A minibinder against a RICIN domain-containing protein

The surface this binder covers is a patchwork of strands and loops, with exposed aromatic rings, a glycine-rich turn and scattered charges. It belongs to a RICIN domain-containing protein from Phenylobacterium sp.

The target sequence, possibly one domain of that protein: MADYRCRIVPYVTTSKYLSVTDEYFGTYKPVLRSIDQGPGTIWRRRDRGPGAFHLIHEGTNHALIWMGGSGLGLLHPDTYQREVDEDFLIFTGDLLDPAPWFALNNNEHDKVVDVDHGRTDENTPVIGFPWNGGDNQKWRMEDA

The starting binder, 64 residues with two helices: MKKFESKKEFLEWQFEHFLDYFISSRENLKNNPKYADYSDEEIKKLAKEFFEEYEEDILKSFEK

A model of the two together, with the target as the first chain:
């Protein structure tokens, strides 16, 4: 089954996409970045079943994972991790504009993917945060 | 990209940002029924708990 190649697009800006930092202390951190000539903003969505999926950053081959607190990070493919920490689900909620926008959530961690403070600068952190219906918790996927 | 000279410097910067974000998000957090009745002091405590869990995971990850 082929992965879906996409860019993950925040509501708060039209000029930047979910991406990763350069390697930092042996890992990558999720951030907003403008499109480059490489795969920096390209993700592979891999369905896992009953509505859950994994998100793999194409340029690093690292999976996006939920960490403690407001943590969101990237896991090296050779590192063992529980599948529940790699799962993402689409949540549309009554408070979100229903189309085409959605939240990306994890029920176990009770968090959504969030653009820190709603900032739109290059390298703005992307974190896990309690759902609150804010525009900076709204995303869509776009064919890459 | 902001450069940090050490793990400690990164964590200190991150703590400041988490705390500030929980406080600035207070009104929007009322939309989440789990936190709708939290006082400002409870929100600050929540931010500290979130940071402590984050710090723990970061320290474990960077050890191996």
């Amino acid at each position: 089954m082929a992965d879906y190649r996409c860019r993950i697009v925040p509501y708060v800006t039209t000029s930047k996409y979910l991406s990763v930092t350069d390697e930092y202390f042996g890992t990558y951190k999720p951030v907003l970045r403008s499109i480059d000539q490489g795969p920096g903003t390209i993700w592979r969505r891999r369905d896992r079943g009953p509505g859950a999926f994994h998100l793999i950053h194409e340029g690093t081959n690292h999976a996006l994972i939920w960490m403690g607190g407001s943590g969101l990070g990237l896991l090296h493919p050779d590192t063992y991790q529980r599948e529940v920490d790699e799962d993402f689900l689409i949540f549309t909620g009554d408070l979100l504009d229903p189309a085409p926008w959605f939240a990306l959530n994890n029920n176990e961690h009770d968090k959504v993917v969030d653009v820190d403070h709603g900032r739109t600068d290059e390298n703005t952190p992307v974190i896990g945060f309690p759902w609150n219906g804010g525009d900076n918790q709204k995303w869509r996927m776009e064919d890459a | 990209m902001k450069k940090f000279e050490s793990k400690k410097e990164f964590l200190e910067w991150q703590f400041e940002h988490f705390l500030d974000y929980f406080i600035s998000s207070r009104e929007n957090l009322k939309n989440n029924p789990k936190y709708a009745d939290y006082s400002d002091e409870e929100i600050k405590k929540l931010a500290k708990e979130f940071f402590e869990e984050y710090e723990e995971d970061i320290l474990k990850s960077f050890e191996k």

All structures here are computed, and the effect of each edit is inferred from the predicted interface rather than measured. Every variant is made by editing the baseline, meaning the best binder so far.

We begin with K3L, F18I and F50V. The binder's Lys3 grazes target Tyr24, Phe18 in the first helix rests on target Ser70, and Phe50 in the second covers target Gly69, Ser70, Lys111 and Pro130. Does this variant improve on the baseline? No, predicted binding declines. The binder can no longer be placed reliably, so there are no new contacts to say which edit is responsible.

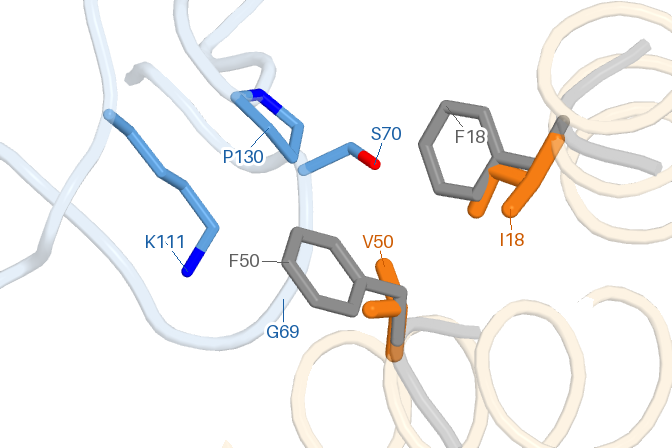
F50V and F18I near target Gly69, Ser70, Lys111 and Pro130, with old side chains gray, new ones orange and target residues blue. The close-ups each come from a single predicted structure, whose polar contacts are dashed; the text counts only contacts that most of the models share.

Now pair F18I with M1Q, which replaces the binder's opening methionine where it lies against target Thr21. Does that help or harm? It is predicted to help, and both edits enter the baseline. Gln1 finds no lasting partner and Ile18 only brushes target Ser70, so the contacts do not explain the gain.

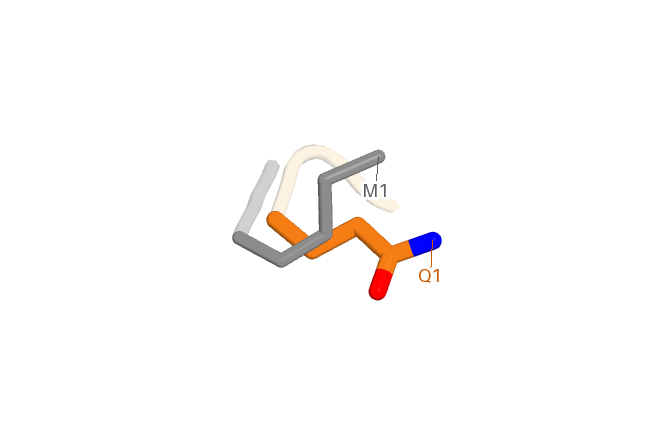
M1Q, with the old binder laid onto the new pose and no target residue near enough to draw.

F22Y and N31K both alter the first helix. Phe22 leans on target Phe129 and Pro130, while Asn31 touches target Trp131 and hydrogen-bonds to the backbone of target Asn132. Should we worry about binding? Yes, it is predicted to worsen greatly, and no dependable pose emerges. Trading a short amide for a long, charged lysine may break the backbone bond, though the two edits are not separated here.

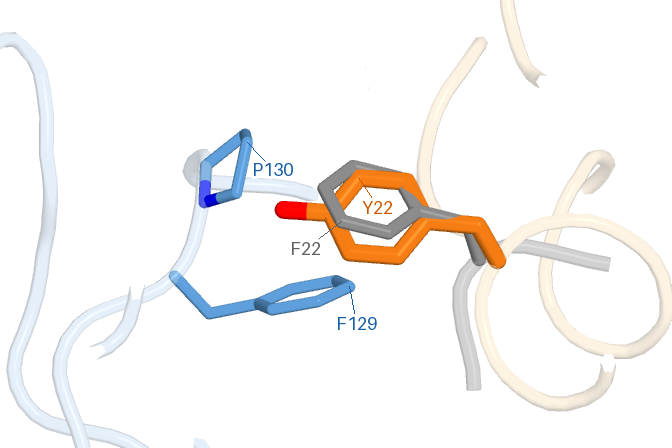
F22Y by target Phe129 and Pro130, with the variant laid onto the earlier design's pose.

Suppose N31K comes instead with H17I. His17, also in the first helix, hydrogen-bonds to target Asp116 and touches target His117. Is affinity left intact? No, predicted affinity drops sharply, again without a settled pose. N31K is common to both of these losses, which makes it the natural suspect.

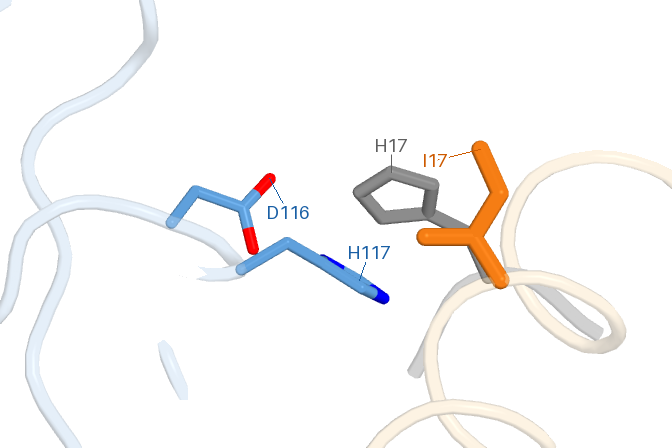
H17I by target Asp116 and His117, with the variant laid onto the earlier design's pose.

D20E lengthens a first-helix acid that hydrogen-bonds to target His117, and K64H changes the binder's last residue, which skims target Phe25. Should we expect higher affinity? No, essentially no change is expected, and the baseline stays. Glu20 keeps the hydrogen bond, suggesting that either acid can reach the histidine. His64 has no consistent contact, and added touches elsewhere, such as binder Phe10 on target Phe25, bring no net benefit.

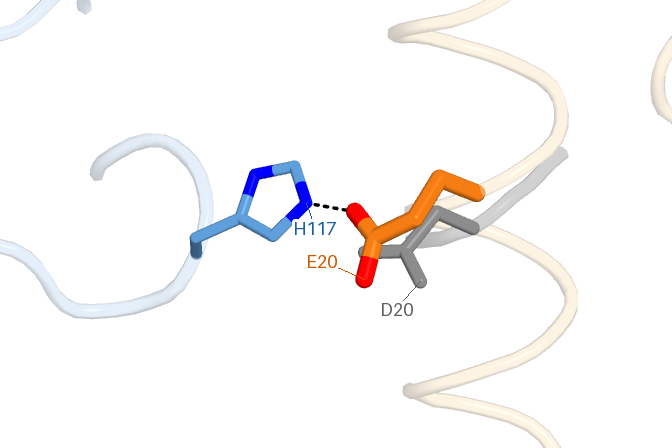
D20E beside target His117.

Next come H17T, L29Q and N32R. His17 bonds to target Asp116, Leu29 lightly meets the target loop around Trp131, and Asn32, just past the first helix, hydrogen-bonds to that tryptophan's backbone. Is binding better than the baseline's? No, it is modelled as far weaker, with the binder's placement uncertain. A bulky arginine may be unable to copy asparagine's close approach to the backbone, but any of the edits could contribute.

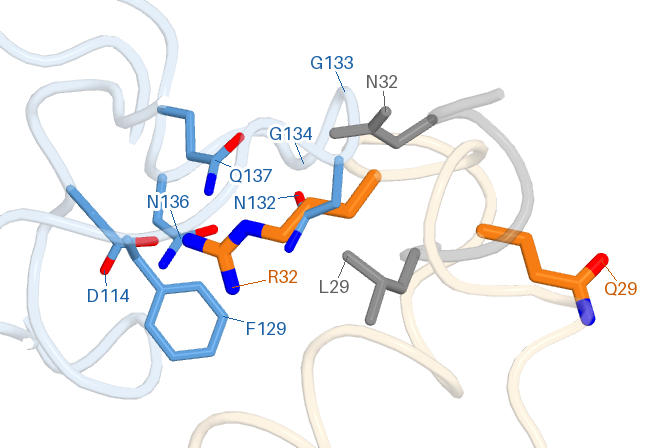
N32R and L29Q near target Phe129, Asn132 and Asn136, with the variant laid onto the earlier design's pose.

L29N and N31A change binder residues facing that same loop, while E53D shortens a second-helix glutamate that touches target Gly68 and bonds to the backbone of target Gly69. Help or harm? The prediction is severe harm, with no trustworthy pose. Alanine cannot make Asn31's side-chain hydrogen bond and aspartate has less reach than glutamate, so both helices may lose a hold at once.

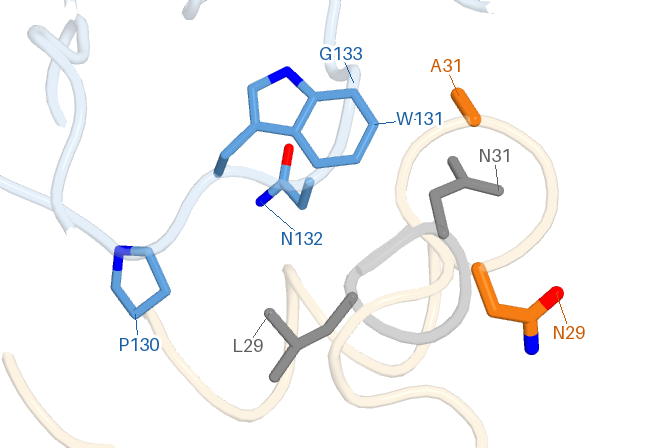
L29N and N31A near target Pro130, Trp131 and Asn132, with the variant laid onto the earlier design's pose.

Consider K2P and N28Q. Lys2, in the binder's opening loop, has no regular partner, and Asn28 in the first helix sits against target Asn132. Might these edits wreck binding? No, they are predicted to enhance it, and both are carried forward. Gln28 still meets target Asn132, and Pro2 makes no stable contact. Proline may stiffen the loop, or the longer amide may fit better, but the contacts leave the cause open.

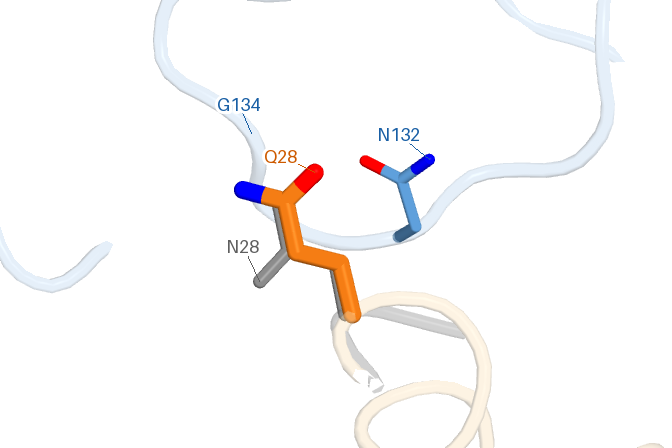
N28Q beside target Asn132 and Gly134.

Take Q14E, F22Y and F50A together. Gln14 in the first helix holds nothing on the target, Phe22 lies on target Phe129 and Pro130, and Phe50 covers target Gly69, Ser70 and Pro130. Does affinity stay where it is? No, predicted affinity actually increases, and all three join the baseline.

The binder shifts its pose. Glu14 forms a salt bridge with target Lys29, Tyr22 keeps the ring's contacts, and Ala50 only grazes target Ser70. Binder Gln1 now reaches target Thr21 and Asp22, while binder Asp20 loses its bond to target His117. The charge pair and the room freed by alanine may together allow a better seating. Tyrosine's acceptance here also adds to the suspicion of N31K.

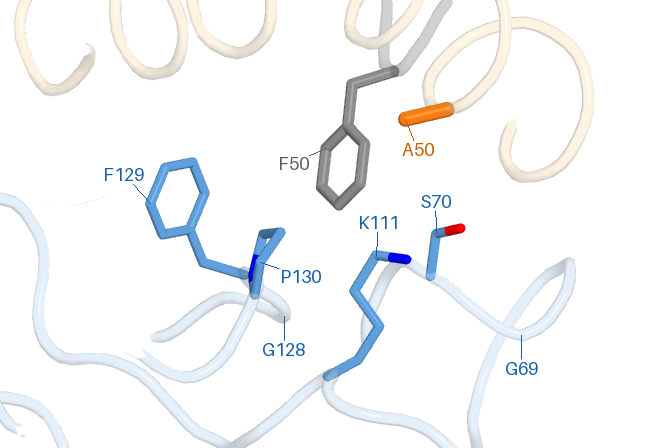
F50A near target Gly69, Ser70, Phe129 and Pro130.

What about K34R and I58A? Lys34, in the loop between the helices, just reaches target Asp110, and Ile58 in the second helix presses against target Met67. Is a rise in affinity expected? No, a large decrease is. Arg34 makes a salt bridge with target Asp110, but Ala58 hardly reaches the methionine, and binder Gln1 loses contact with target Asp22 and Tyr24. A salt bridge competing with water probably cannot repay the lost hydrophobic packing.

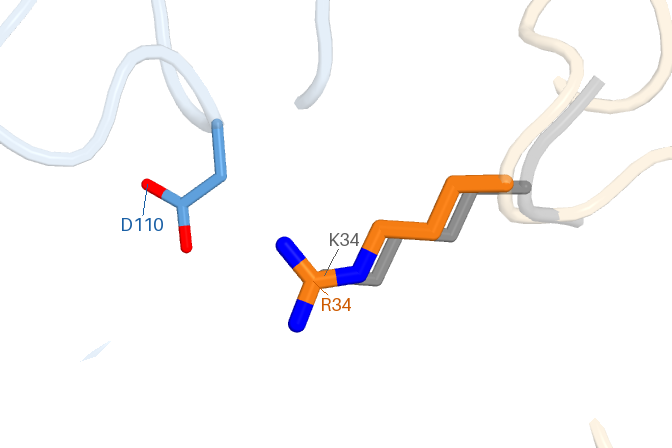
K34R beside target Asp110.

F4Q and E5D alter the opening loop, where Phe4 nestles against target Tyr24 and Phe25 and Glu5 brushes the latter. With them, Y22F removes the hydroxyl from the binder ring lying on target Phe129 and Pro130. Does this beat the baseline? No, computed binding declines. Phe22 keeps those contacts, but Gln4 scarcely meets the target's rings, Asp5 has no firm partner, and binder Gln1 loses hydrogen bonds. Losing Phe4 plausibly loosens the whole loop.

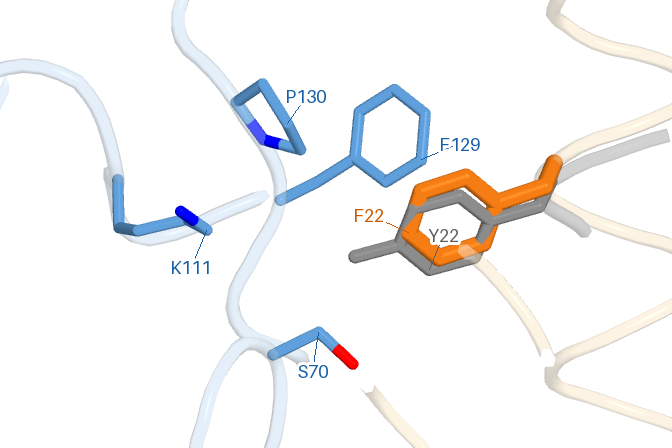
Y22F among target Ser70, Lys111, Phe129 and Pro130.

Now try S6F, H17R and E53V. Ser6 in the opening loop skims target Phe25, His17 bonds to target Asp116 and touches target Pro125, and Glu53 lies against target Gly68. Do they help or harm? They harm predicted binding badly. Arginine near an aspartate might look attractive, but with no reliable pose we can neither see such a pairing nor assign the loss to one edit.

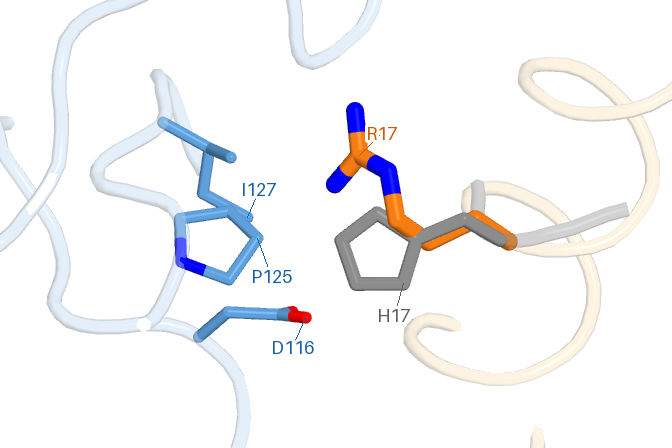
H17R near target Asp116, Pro125 and Ile127, with the variant laid onto the earlier design's pose.

D57L and S61L put leucines on the second helix. Asp57 touches target Met67 and hydrogen-bonds to the backbone of target Gly68, while Ser61 makes only glancing contact around target Met67 and Leu75. Is there cause for concern? Yes, binding is predicted to become much worse. Both leucines meet target Met67, and Leu61 also meets target Leu75, but leucine's side chain cannot accept a hydrogen bond. Losing Asp57's bond is the likely cost.

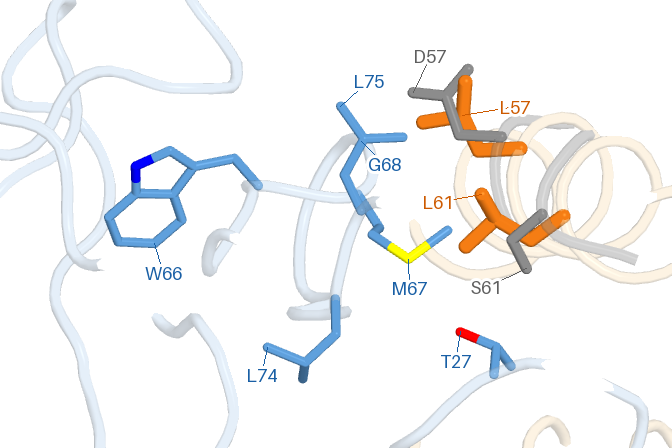
D57L and S61L near target Met67, Gly68 and Leu75.

E14L and K64A replace the glutamate paired with target Lys29 and the terminal lysine, which now rests on target Thr79. Does affinity survive intact? No, modelled affinity falls steeply. Neither new residue keeps a contact, and binder Gln1 slips from target Thr21 and Asp22, although hydrogen bonds appear elsewhere. The missing salt bridge is the simplest explanation, but K64A may share the blame.

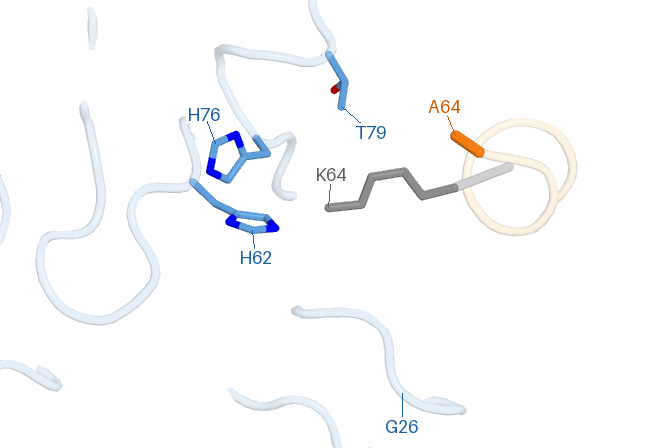
K64A near target Gly26, His62, His76 and Thr79.

Consider E14D, Y21W and F62I. Glu14 pairs with target Lys29, and Phe62 in the second helix lies on target Phe25 and Thr27. Tyr21 in the first sits among target His117, Ile127 and Phe129, with hydrogen bonds to target Asp114, Asn136 and the His117 backbone. Should affinity rise? No, a large decrease is expected. Asp14 keeps the salt bridge and Ile62 keeps its neighbours, but of tyrosine's bonds Trp21 retains only the one to target Asp114. This suggests a site better suited to a phenol than a larger indole, though binder Gln1 also loses contacts.

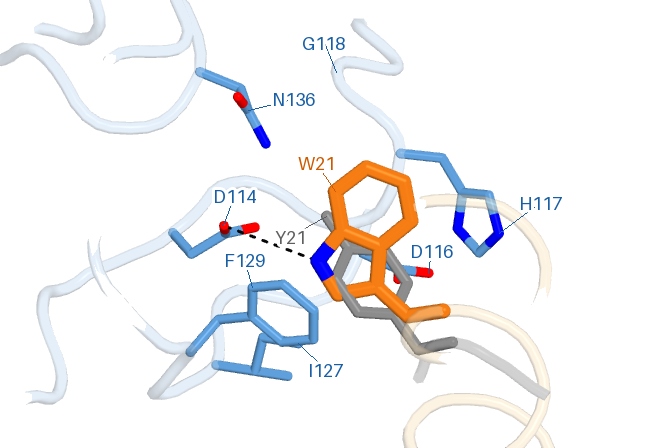
Y21W among target Asp114, His117, Ile127, Phe129 and Asn136.

Q1L and P2K change the binder's tip. Gln1 hydrogen-bonds to target Tyr24, Arg33 and the Asp22 backbone, and Pro2's backbone bonds to target Tyr24. Is binding improved over the baseline? No, it is predicted to decline. Leu1 touches only target Thr21, and Lys2 holds nothing steadily. The loss of that polar network is the probable reason.

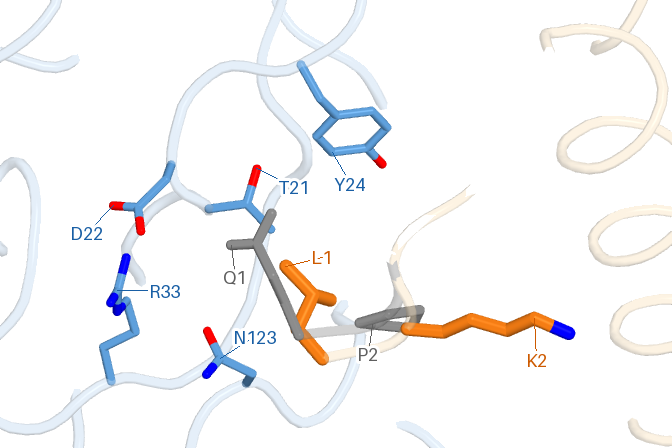
Q1L and P2K near target Thr21, Asp22, Tyr24, Arg33 and Asn123.

Now combine H17I, S61L and F62L. His17 bonds to target Asp116 and touches target Pro125, Ser61 grazes the patch around target Met67, and Phe62 rests on target Phe25 and Thr27. Is this helpful or harmful? Helpful, by prediction, and all three enter the baseline.

Ile17 lies against target Pro125, Leu61 against target Met67 and Leu62 against target Phe25. Binder Asp20 regains its bond to target His117, and binder Tyr22 gains one to target Ser70. Aliphatic packing seems to suit these spots, and His17's hydrogen bond appears dispensable. The earlier losses involving H17I and S61L therefore point toward their companions, N31K and D57L, although the surrounding sequence differs.

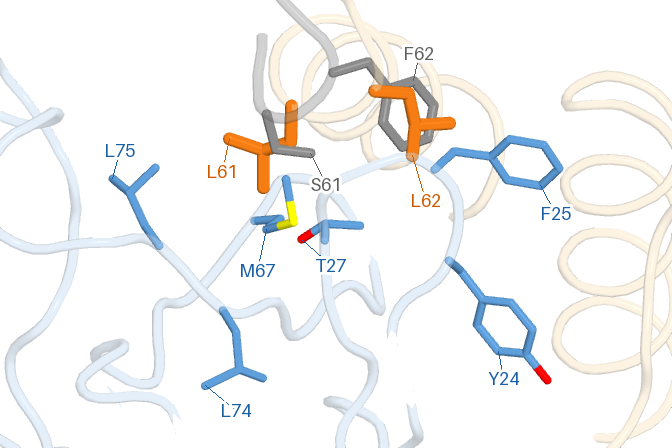
S61L and F62L near target Phe25, Thr27, Met67 and Leu75.

E16D in the first helix and K44L in the second replace residues with no sustained target contact. Should we fear for binding? No, they seem to leave predicted binding alone, and the baseline is unchanged. The new side chains do not engage the target either, which probably explains the indifference.

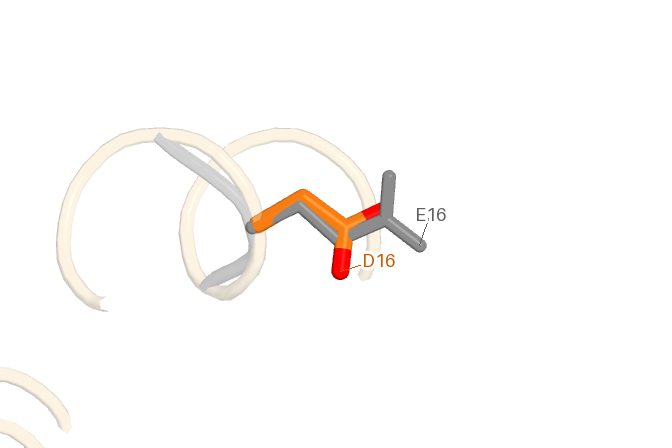
E16D, with no target residue near enough to draw.

The best design overall carries M1Q, K2P, Q14E, H17I, F18I, F22Y, N28Q, F50A, S61L and F62L. It is predicted to bind far better than the start, and its interface is modelled with confidence.

Its sequence: QPKFESKKEFLEWEFEIILDYYISSREQLKNNPKYADYSDEEIKKLAKEAFEEYEEDILKLLEK

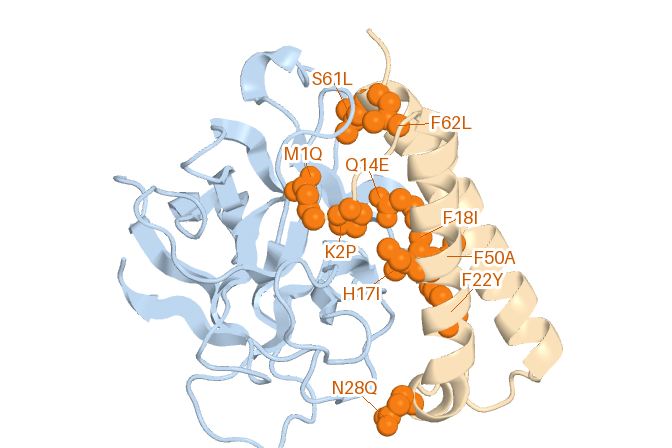
The whole final complex, with the target pale blue, the binder pale orange and side chains that differ from the start as orange spheres.

So what does this target want from a binder? Because the edits come in groups, each preference is an inference. Along the first helix, the predictions favor Tyr21 bonded to target Asp114 and Asn136, an aromatic ring at position 22 against target Phe129, and Glu14 opposite target Lys29. Isoleucine suits binder positions 17 and 18, either acid serves at 20, and amides at 28, 31 and 32 suit the target loop bearing Trp131 and Asn132.

On the second helix, they favor Glu53 and Asp57 bonding to the backbone of target Gly69 and Gly68, with Ile58 and Leu61 against target Met67 and Leu62 against target Phe25. Alanine is enough at binder position 50. In the opening loop, they favor a hydrogen-bonding Gln1 followed by Pro2, and Phe4 against the target's Tyr24 and Phe25.

The predictions argue against replacing the binder's Asn31 or Asn32, enlarging Tyr21, shrinking Ile58, or putting leucine where Gln1, Glu14 and Asp57 make polar bonds. Added hydrophobic contact is favored where it meets a nonpolar patch and leaves those bonds in place.